Side-chain replacements in a minibinder against a 3-hydroxyacyl-CoA dehydrogenase domain

The target is a 3-hydroxyacyl-CoA dehydrogenase C-terminal domain-containing protein from Pseudomonadota. Its binding site centres on a largely hydrophobic helical face running from Val142 to Ile157. Around this lie a strand ending at Leu135, a loop around Pro20, the segment from Pro179 to Tyr189, and the basic residues Lys103, Arg104 and Arg209.

Target sequence: MGRKTGEGFYRYVDGQQQLPDEPAIAQASPCPVWISQDDPDSAAQLAELVNTAGWPLESTDQPSSQALCLLTPLGEDTTSCALRQGLNAEQCVAVDMLAGLDKRRSLMASPITLPEMVNAAASLLNADGTPVSKLHDSNGFVLQRVVACIVNVGADIAQQGVAEPATINRAVELGLGYPFGPLRMGDHYGASRIMTILNNLLEATGDPRYRPSPWPPPRRASVCHSLTGQQANTAWVYTNKGE

The starting binder has 72 residues and three helices: GLDFKEALMAVLEEALELFEDPKQKIRFMQFLKDFLEEDFFNFEDFEFNDEFFEEILEGFIEFFEEFIKENQ

Structure prediction before any mutation:
Amino acid sequence: MGRKTGEGFYRYVDGQQQLPDEPAIAQASPCPVWISQDDPDSAAQLAELVNTAGWPLESTDQPSSQALCLLTPLGEDTTSCALRQGLNAEQCVAVDMLAGLDKRRSLMASPITLPEMVNAAASLLNADGTPVSKLHDSNGFVLQRVVACIVNVGADIAQQGVAEPATINRAVELGLGYPFGPLRMGDHYGASRIMTILNNLLEATGDPRYRPSPWPPPRRASVCHSLTGQQANTAWVYTNKGE
Amino acid sequence: GLDFKEALMAVLEEALELFEDPKQKIRFMQFLKDFLEEDFFNFEDFEFNDEFFEEILEGFIEFFEEFIKENQ
Repeated sequence: MGRKTGEGFYRYVDGQQQLPDEPAIAQASPCPVWISQDDPDSAAQLAELVNTAGWPLESTDQPSSQALCLLTPLGEDTTSCALRQGLNAEQCVAVDMLAGLDKRRSLMASPITLPEMVNAAASLLNADGTPVSKLHDSNGFVLQRVVACIVNVGADIAQQGVAEPATINRAVELGLGYPFGPLRMGDHYGASRIMTILNNLLEATGDPRYRPSPWPPPRRASVCHSLTGQQANTAWVYTNKGE
Repeated sequence: GLDFKEALMAVLEEALELFEDPKQKIRFMQFLKDFLEEDFFNFEDFEFNDEFFEEILEGFIEFFEEFIKENQ
């Protein structure tokens, strides 16, 4: 069937669009799984998923040559993440752990990742019926870009809307998490993760939308300069330091 | 405001070209809308400055809904 104007593959019930069926995920035979320890909390969640699915989990410092290598990059593409860790990119598939594992799981792979490794990762991530999205290799999947950008914009708006730097510092001191709406997302993901995503996206793209706000380097020294060089933005970054 | 909506929509539009199966775009957009609503639109627990984000986030939700309707 060729392309259809206004209808495509979708059906309507009572004038409302029906969502397309999820693509079928071909089931793969279990293979050994090795999980990057870059993010220990993400690694623990993935290990539980692997164990629940009944797949073998490797606990060695280096993956065997037969292992599916699961990476959990933040703002980094699969190829760069694999190379940084000294891994064979042919074995590597990246999972978006910022989205969590409950509702939908996203994966991407390097240009040279073996198809059987991609198929194994998709089968594993779908083993309990949770939908899986396959993405081309990228910096930050889909959700990481959106979340990091929303948090960064929210920090910029909050800075513009706060008349006193002491109000921002007091919120940090009281440990109340974010005093501003979009920064609530950053509270659960950790300011360090959001900053990692933004910095990696900025490095990869050069797009100023990803520059942590406010940017550029501050005109006066402060303890916040050790992170980004911005006092106000570093203040909200410090509120999530324990994550 | 509207400049922020346009910038964030541009980020999303660029990222949506990453799907190997275009049929998953709509499913993912529904997931993303629900994800943002759960974390952002529960504003009853915010301590201050929450109101300036509500229109922006509602604008995002309207964008997601319109995108889903238009990209069938």

All structures and binding effects described here are computed, and none is measured. Each variant is made from, and compared with, the best design so far, termed the baseline.

1. Phe4Leu, Phe31Val and Glu47Asp together sharply lower predicted affinity. In the baseline, binder Phe4 rests on target Val153, Phe31 on target Lys103, Arg104 and Leu143, and Glu47 on target Leu176. Each replacement shortens a contacting side chain, but the variant has no reliable modelled placement, and the loss cannot be assigned among them.

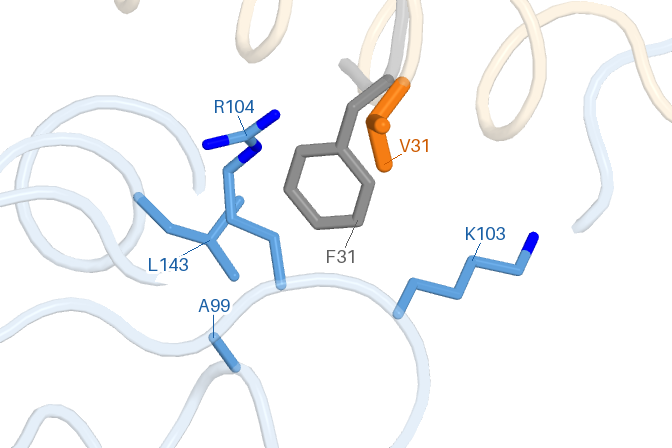
Phe31Val beside target Lys103, Arg104 and Leu143, with the old side chain gray, the new one orange and target residues blue. In every panel, a dashed line is a polar contact in that particular model; the discussion ignores those that don't recur across predictions.

2. Phe31Ile alone gives a much worse predicted binder, again without a credible docked structure. Isoleucine is hydrophobic, so shape is the likely issue: a flat ring in helix 2 can lie along the aliphatic stems of target Lys103 and Arg104, which a shorter, branched side chain may fail to cover.

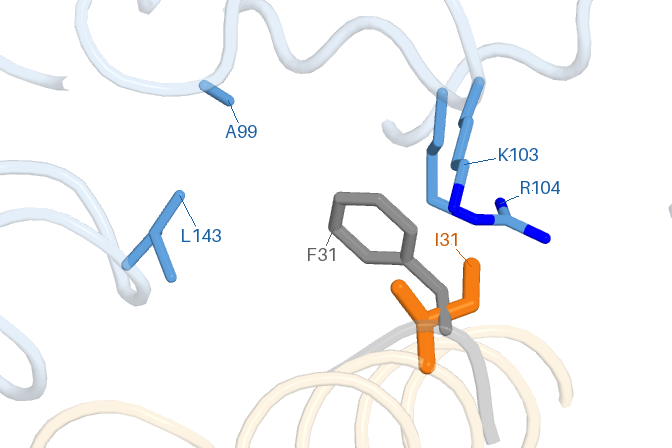
Phe31Ile with target Ala99, Lys103, Arg104 and Leu143.

3. Computed binding by the Leu8Ser, Leu18Thr and Ile56Met variant trails that of the baseline. In helix 1, Thr18 keeps the backbone hydrogen bond to target His136 but gives up leucine's packing against Leu135 and Ser138. Binder position 8 loses a faint contact with target Ile150, while position 56 has no persistent contact in either form. Reduced hydrophobic cover is a plausible cause.

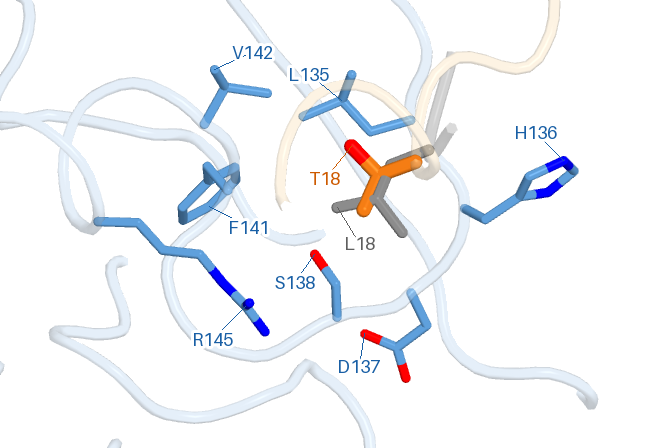
Leu18Thr near target Leu135, His136 and Ser138.

4. Relative to the baseline, the Arg27Leu, Phe28Met and Phe40Tyr variant is predicted to bind about equally well. Binder Leu27 replaces a salt bridge to target Glu22 and a hydrogen bond to the Pro20 backbone with simple packing. Met28 retains target Val142 but not Arg104, and Tyr40 only grazes target Pro182. The binder shifts, and new contacts from its Leu18 to target His136 and Phe141 may compensate. The baseline stands.

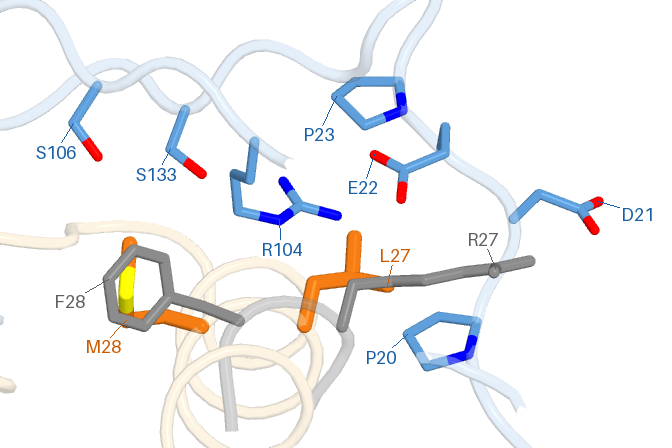
Arg27Leu and Phe28Met near target Pro20, Glu22 and Arg104.

5. In predicted binding, the Phe48Ile variant is improved, and it becomes the baseline. Phe48, in the loop before helix 3, only brushes target Ala171, and isoleucine makes no lasting contact. The benefit therefore appears indirect: the binder settles differently, bringing its Phe41 onto target Ile150 and its Phe46 onto target Leu176, although Val11 leaves target Tyr210.

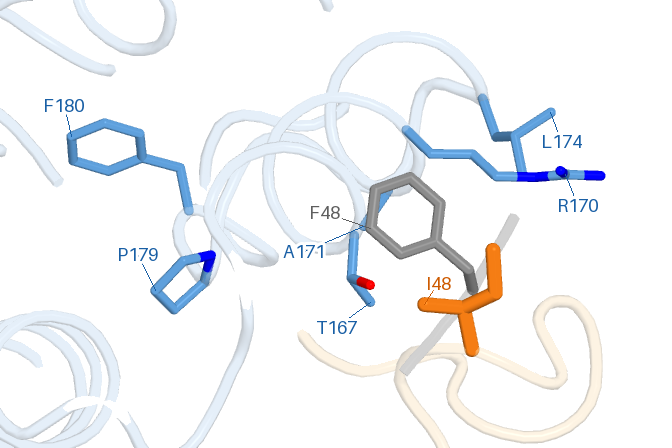
Phe48Ile near target Ala171, Pro179 and Phe180.

6. For Phe19Leu, the computed effect on binding is flat, and the replacement is not retained. Phenylalanine, in the loop after helix 1, spans target Ser133, Leu135 and Val142, whereas leucine reaches only Leu135. Binder Gln24 and Phe28 gain contacts with target Ser133, perhaps making up for the missing ring.

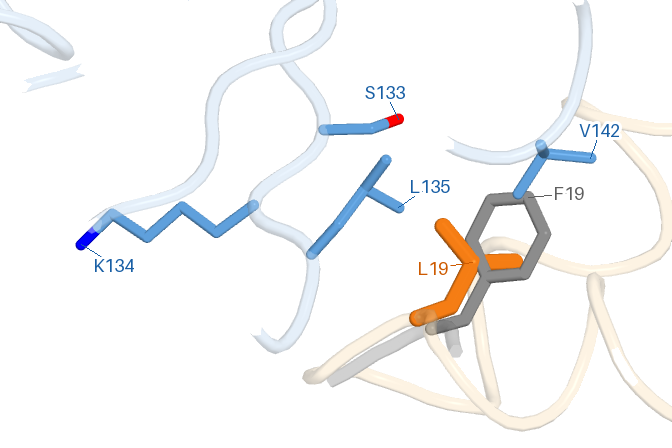
Phe19Leu with target Ser133, Lys134, Leu135 and Val142.

7. Lys23Trp, Asn42Tyr and Asp45Trp together greatly reduce predicted affinity. Of the three new aromatic side chains, only Trp23 finds a partner, target Pro20. The binder moves, and the contacts that its Phe41 and Phe46 gained in variant 5 disappear. The added bulk seems to disturb existing packing while supplying little of its own.

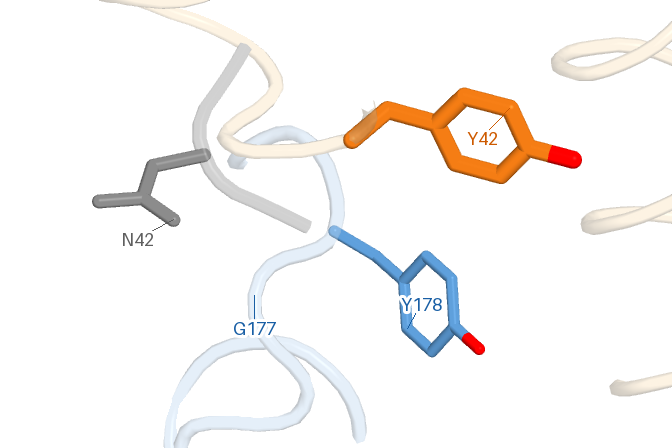
Asn42Tyr near target Gly177 and Tyr178, with the old binder superimposed on the new pose.

8. Val11Thr, Phe35Val and Phe43Asn yield a better predicted binder, and all three are carried forward. Threonine resembles valine in shape, preserving packing on target Arg145 and Cys149, while adding Val146 and a hydrogen bond to Arg209. Val35 relinquishes target Ala99 and Leu143, and position 43 remains off the interface. Binder Phe40, Phe46 and Ile48 gain target His188, Arg184 and Phe180, respectively. The hydrogen bond is an attractive explanation, but its contribution is not isolated.

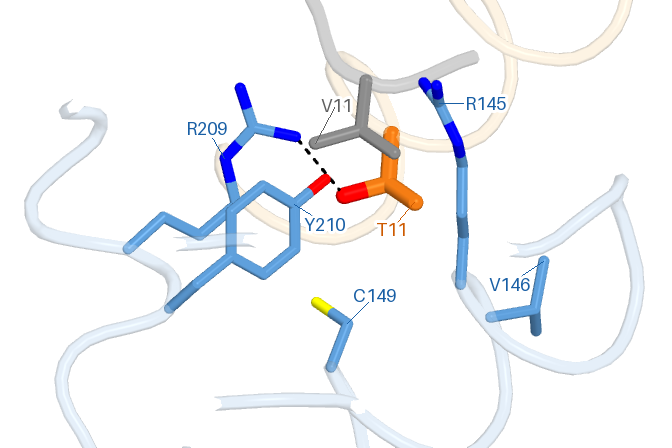
Val11Thr with target Arg145, Val146, Cys149 and Arg209.

9. Predicted binding by the Phe28Met, Phe31Tyr and Ile48Glu variant falls short of the baseline. Tyr31 preserves the ring's contacts and adds target Leu143, but Met28 again loses target Arg104, and the charged Glu48 abandons target Phe180. Binder Glu20 also loses its backbone hydrogen bond to target Lys134, and Asp39 its salt bridge to target Lys103. Because Phe28Met also occurs in the neutral variant 4, the other replacements may matter more.

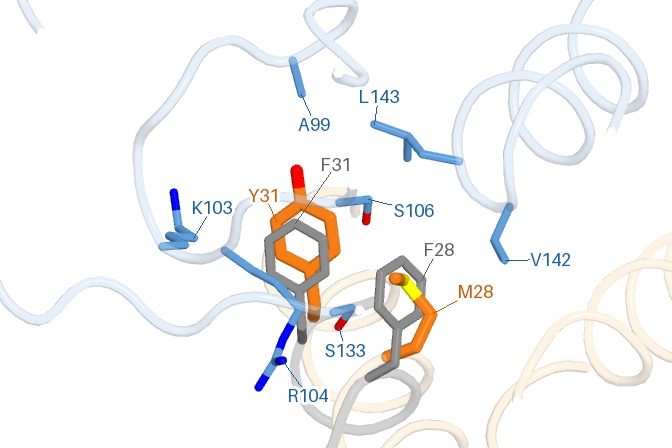
Phe31Tyr and Phe28Met near target Lys103, Arg104, Val142 and Leu143.

10. Relative to the baseline, the Gln24Gly, Leu57Ile and Phe64Lys variant is expected to bind far more weakly. Binder Gln24 packs on target Pro23 and Ser133 and hydrogen-bonds to the backbone of Val132 and Lys134. Glycine can form neither side-chain bond and may also loosen helix 2. In helix 3, Lys64 newly meets target Ile157, while position 57 stays out of contact. Weakened attachment to the target strand is a reasonable inference.

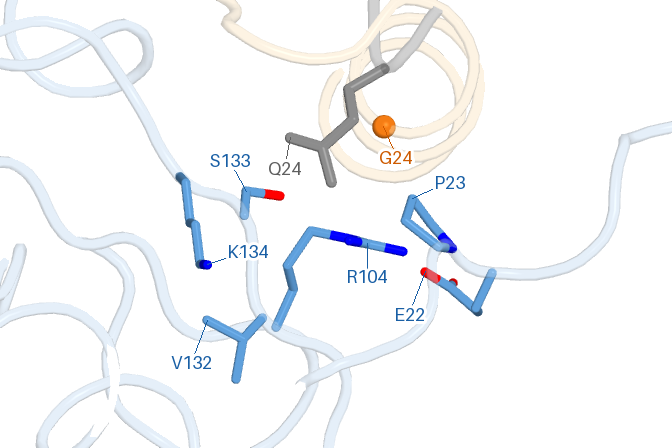
Gln24Gly near target Pro23, Val132, Ser133 and Lys134.

11. In computed binding, the Phe19Leu, Leu36Phe and Asn49Tyr variant is improved, and it becomes the baseline. Phe36 in helix 2 packs against target Ile150, which leucine only skims, and binder Leu8 gains target Cys149 and Ile150. Leu19 keeps target Leu135 but loses Val142, and Tyr49 has no stable partner. Since Phe19Leu alone is neutral on an earlier baseline, fuller packing around Ile150 is the likelier, though unproven, explanation.

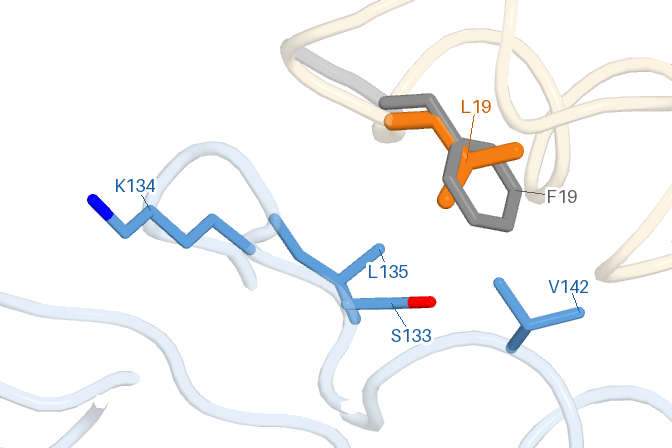
Phe19Leu beside target Leu135 and Val142.

12. For Lys23Glu, Glu38Asp and Asp39Leu, the computed effect on binding is negative. Binder Asp38 maintains a salt bridge with target Lys103, but Leu39 exchanges the second bridge for packing on target His188 and Tyr189. Glu23 meets target Pro20, while binder Glu20 loses its hold on target Lys134. The new packing apparently does not repay the lost polar interactions.

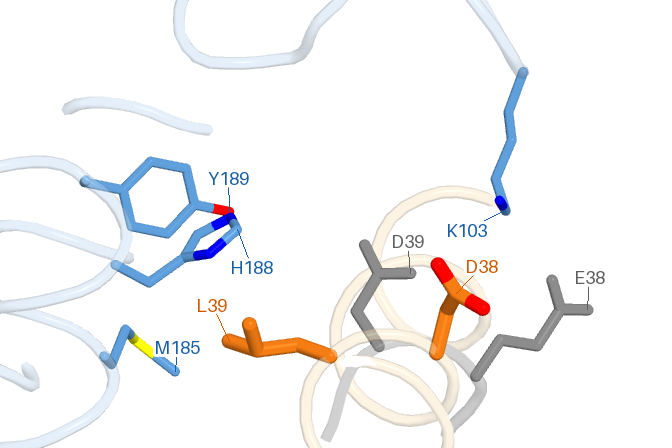
Asp39Leu and Glu38Asp near target Lys103, His188 and Tyr189.

13. Leu18Arg, Phe36Ile and Ile48Thr together lower predicted affinity substantially. Binder Arg18 adds a hydrogen bond to the backbone of target Asp137 but leaves the hydrophobic Leu135. Ile36 still packs on target Ile150 and adds Met185, and position 48 lacks a steady contact before and after. As the binder shifts, its Asp39 loses target Lys103 and its Phe40 loses target His188 and Tyr189, so the cost may be distributed.

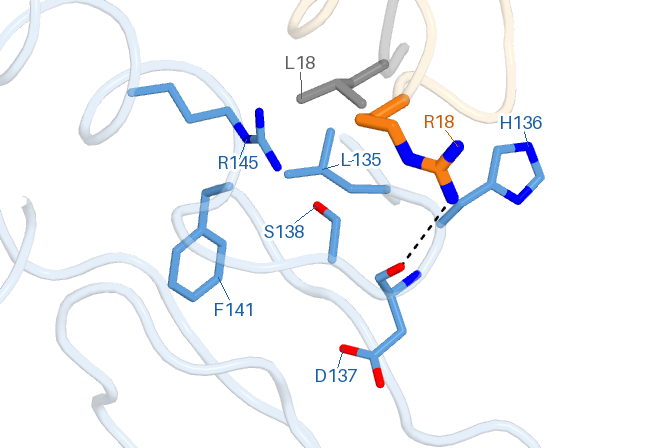
Leu18Arg near target Leu135, His136, Asp137 and Ser138.

14. Phe31Tyr, Phe40Arg and Phe46Asp make a far poorer predicted binder. Tyr31 keeps target Lys103 and Arg104. However, Arg40 forfeits the ring's packing on target Met185, His188 and Tyr189, and Asp46 loses target Arg184 and Met185 without forming a salt bridge. Placing charges where two rings cover this patch probably accounts for much of the decline.

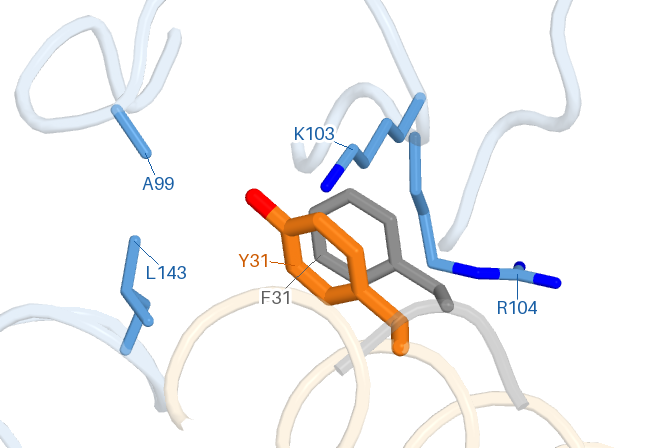
Phe31Tyr with target Ala99, Lys103, Arg104 and Leu143.

15. Modelled binding by the Ala7Gly, Leu12Val and Leu18Met variant lags far behind the baseline. Gly7 still grazes target Arg209 and Val12 still meets target Val146, but Met18, like threonine and arginine before it, loses target Leu135. Glycine and valine also favor helices less than the residues they replace, so destabilization of helix 1 may contribute.

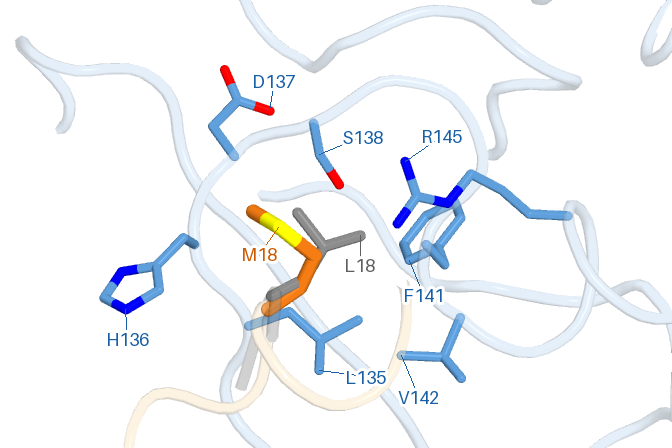
Leu18Met near target Leu135, His136 and Ser138.

16. Relative to the baseline, Leu32Val is predicted to bind much more weakly. Leucine makes only light contact with target Val142 and Leu143, and valine retains the latter, so local contacts do not explain so large an effect. Leu32 may instead support helix 2 and its placement: the binder shifts, separating its Asp39 from target Lys103 and its Phe46 from target Met185.

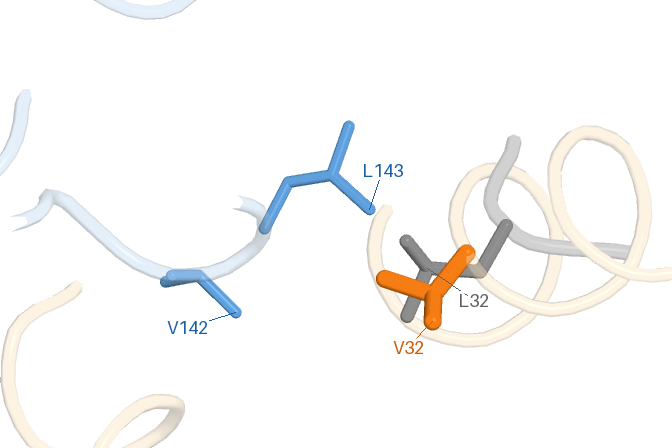
Leu32Val with target Val142 and Leu143.

17. In predicted binding, the Leu12Phe, Glu47Asp and Phe52Leu variant is severely impaired. Binder positions 12 and 47 keep their respective contacts with target Val146 and Arg184. The clearest change is in helix 3, where Phe52 bridges target Val153, Ile157, Pro179 and Pro182, but leucine reaches only Ile157. An underfilled pocket is plausible, although crowding by Phe12 cannot be excluded.

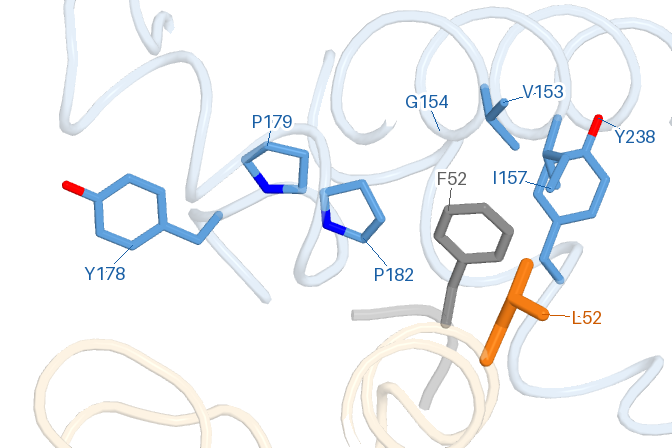
Phe52Leu among target Val153, Ile157, Pro179 and Pro182.

18. For Glu14Phe, Gln30Val and Asp34Tyr, the computed effect on binding is strongly negative. In the baseline, binder Glu14 forms a salt bridge with target Arg209, Gln30 lies against target Leu19, and Asp34 against target Lys103. The variant removes two acids facing basic residues, which may be costly, but it yields no trustworthy complex from which to read new contacts.

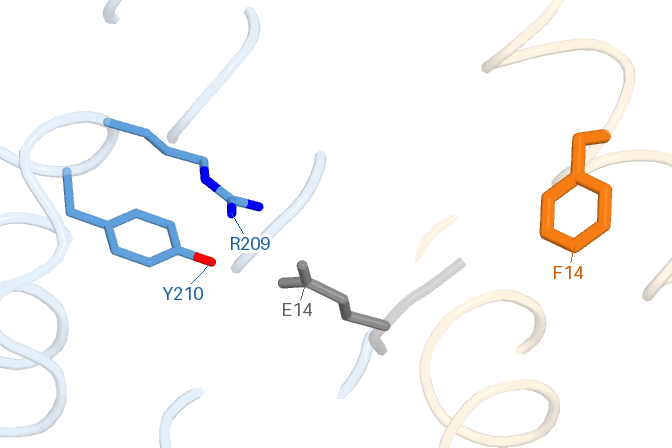
Glu14Phe near target Arg209 and Tyr210, with the variant superimposed on the earlier design's pose.

The best design overall is variant 11, which carries Val11Thr, Phe19Leu, Phe35Val, Leu36Phe, Phe43Asn, Phe48Ile and Asn49Tyr. Its interface is modelled with confidence, and it is predicted to bind far better than the starting design.

Final sequence: GLDFKEALMATLEEALELLEDPKQKIRFMQFLKDVFEEDFFNNEDFEIYDEFFEEILEGFIEFFEEFIKENQ

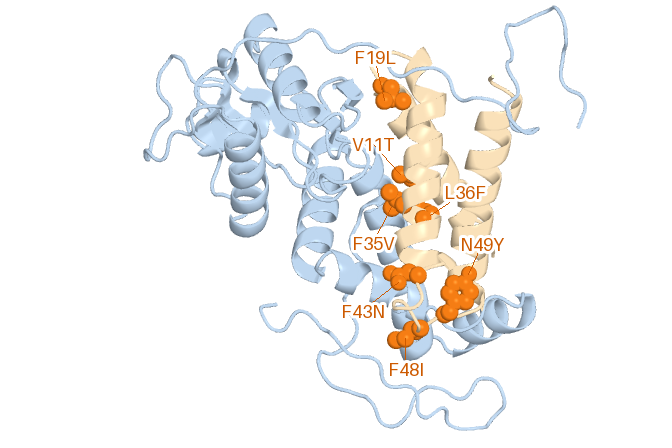
The final complex, with the target pale blue, the binder pale orange and side chains that differ from the start as orange spheres.

The predictions favor a binder that covers the target's hydrophobic helix, with leucine at positions 8 and 12 and phenylalanine at 36 and 52. They also favor aromatic rings at binder position 31, against target Lys103 and Arg104, and at 40 and 46, around target Met185. Leucine suits position 18, over target Leu135, and position 32. At the polar margins, binder Glu20 and Gln24 hydrogen-bond to the target strand, Thr11 and Glu14 engage target Arg209, and Glu38 and Asp39 pair with target Lys103.

The firmest preferences come from single replacements: phenylalanine over isoleucine at binder position 31, leucine over valine at 32, and isoleucine over phenylalanine at 48. The combined variants suggest, less certainly, avoiding glycine in the helices, charges in place of packing rings, removal of acids that face basic residues, and bulky additions that displace existing contacts.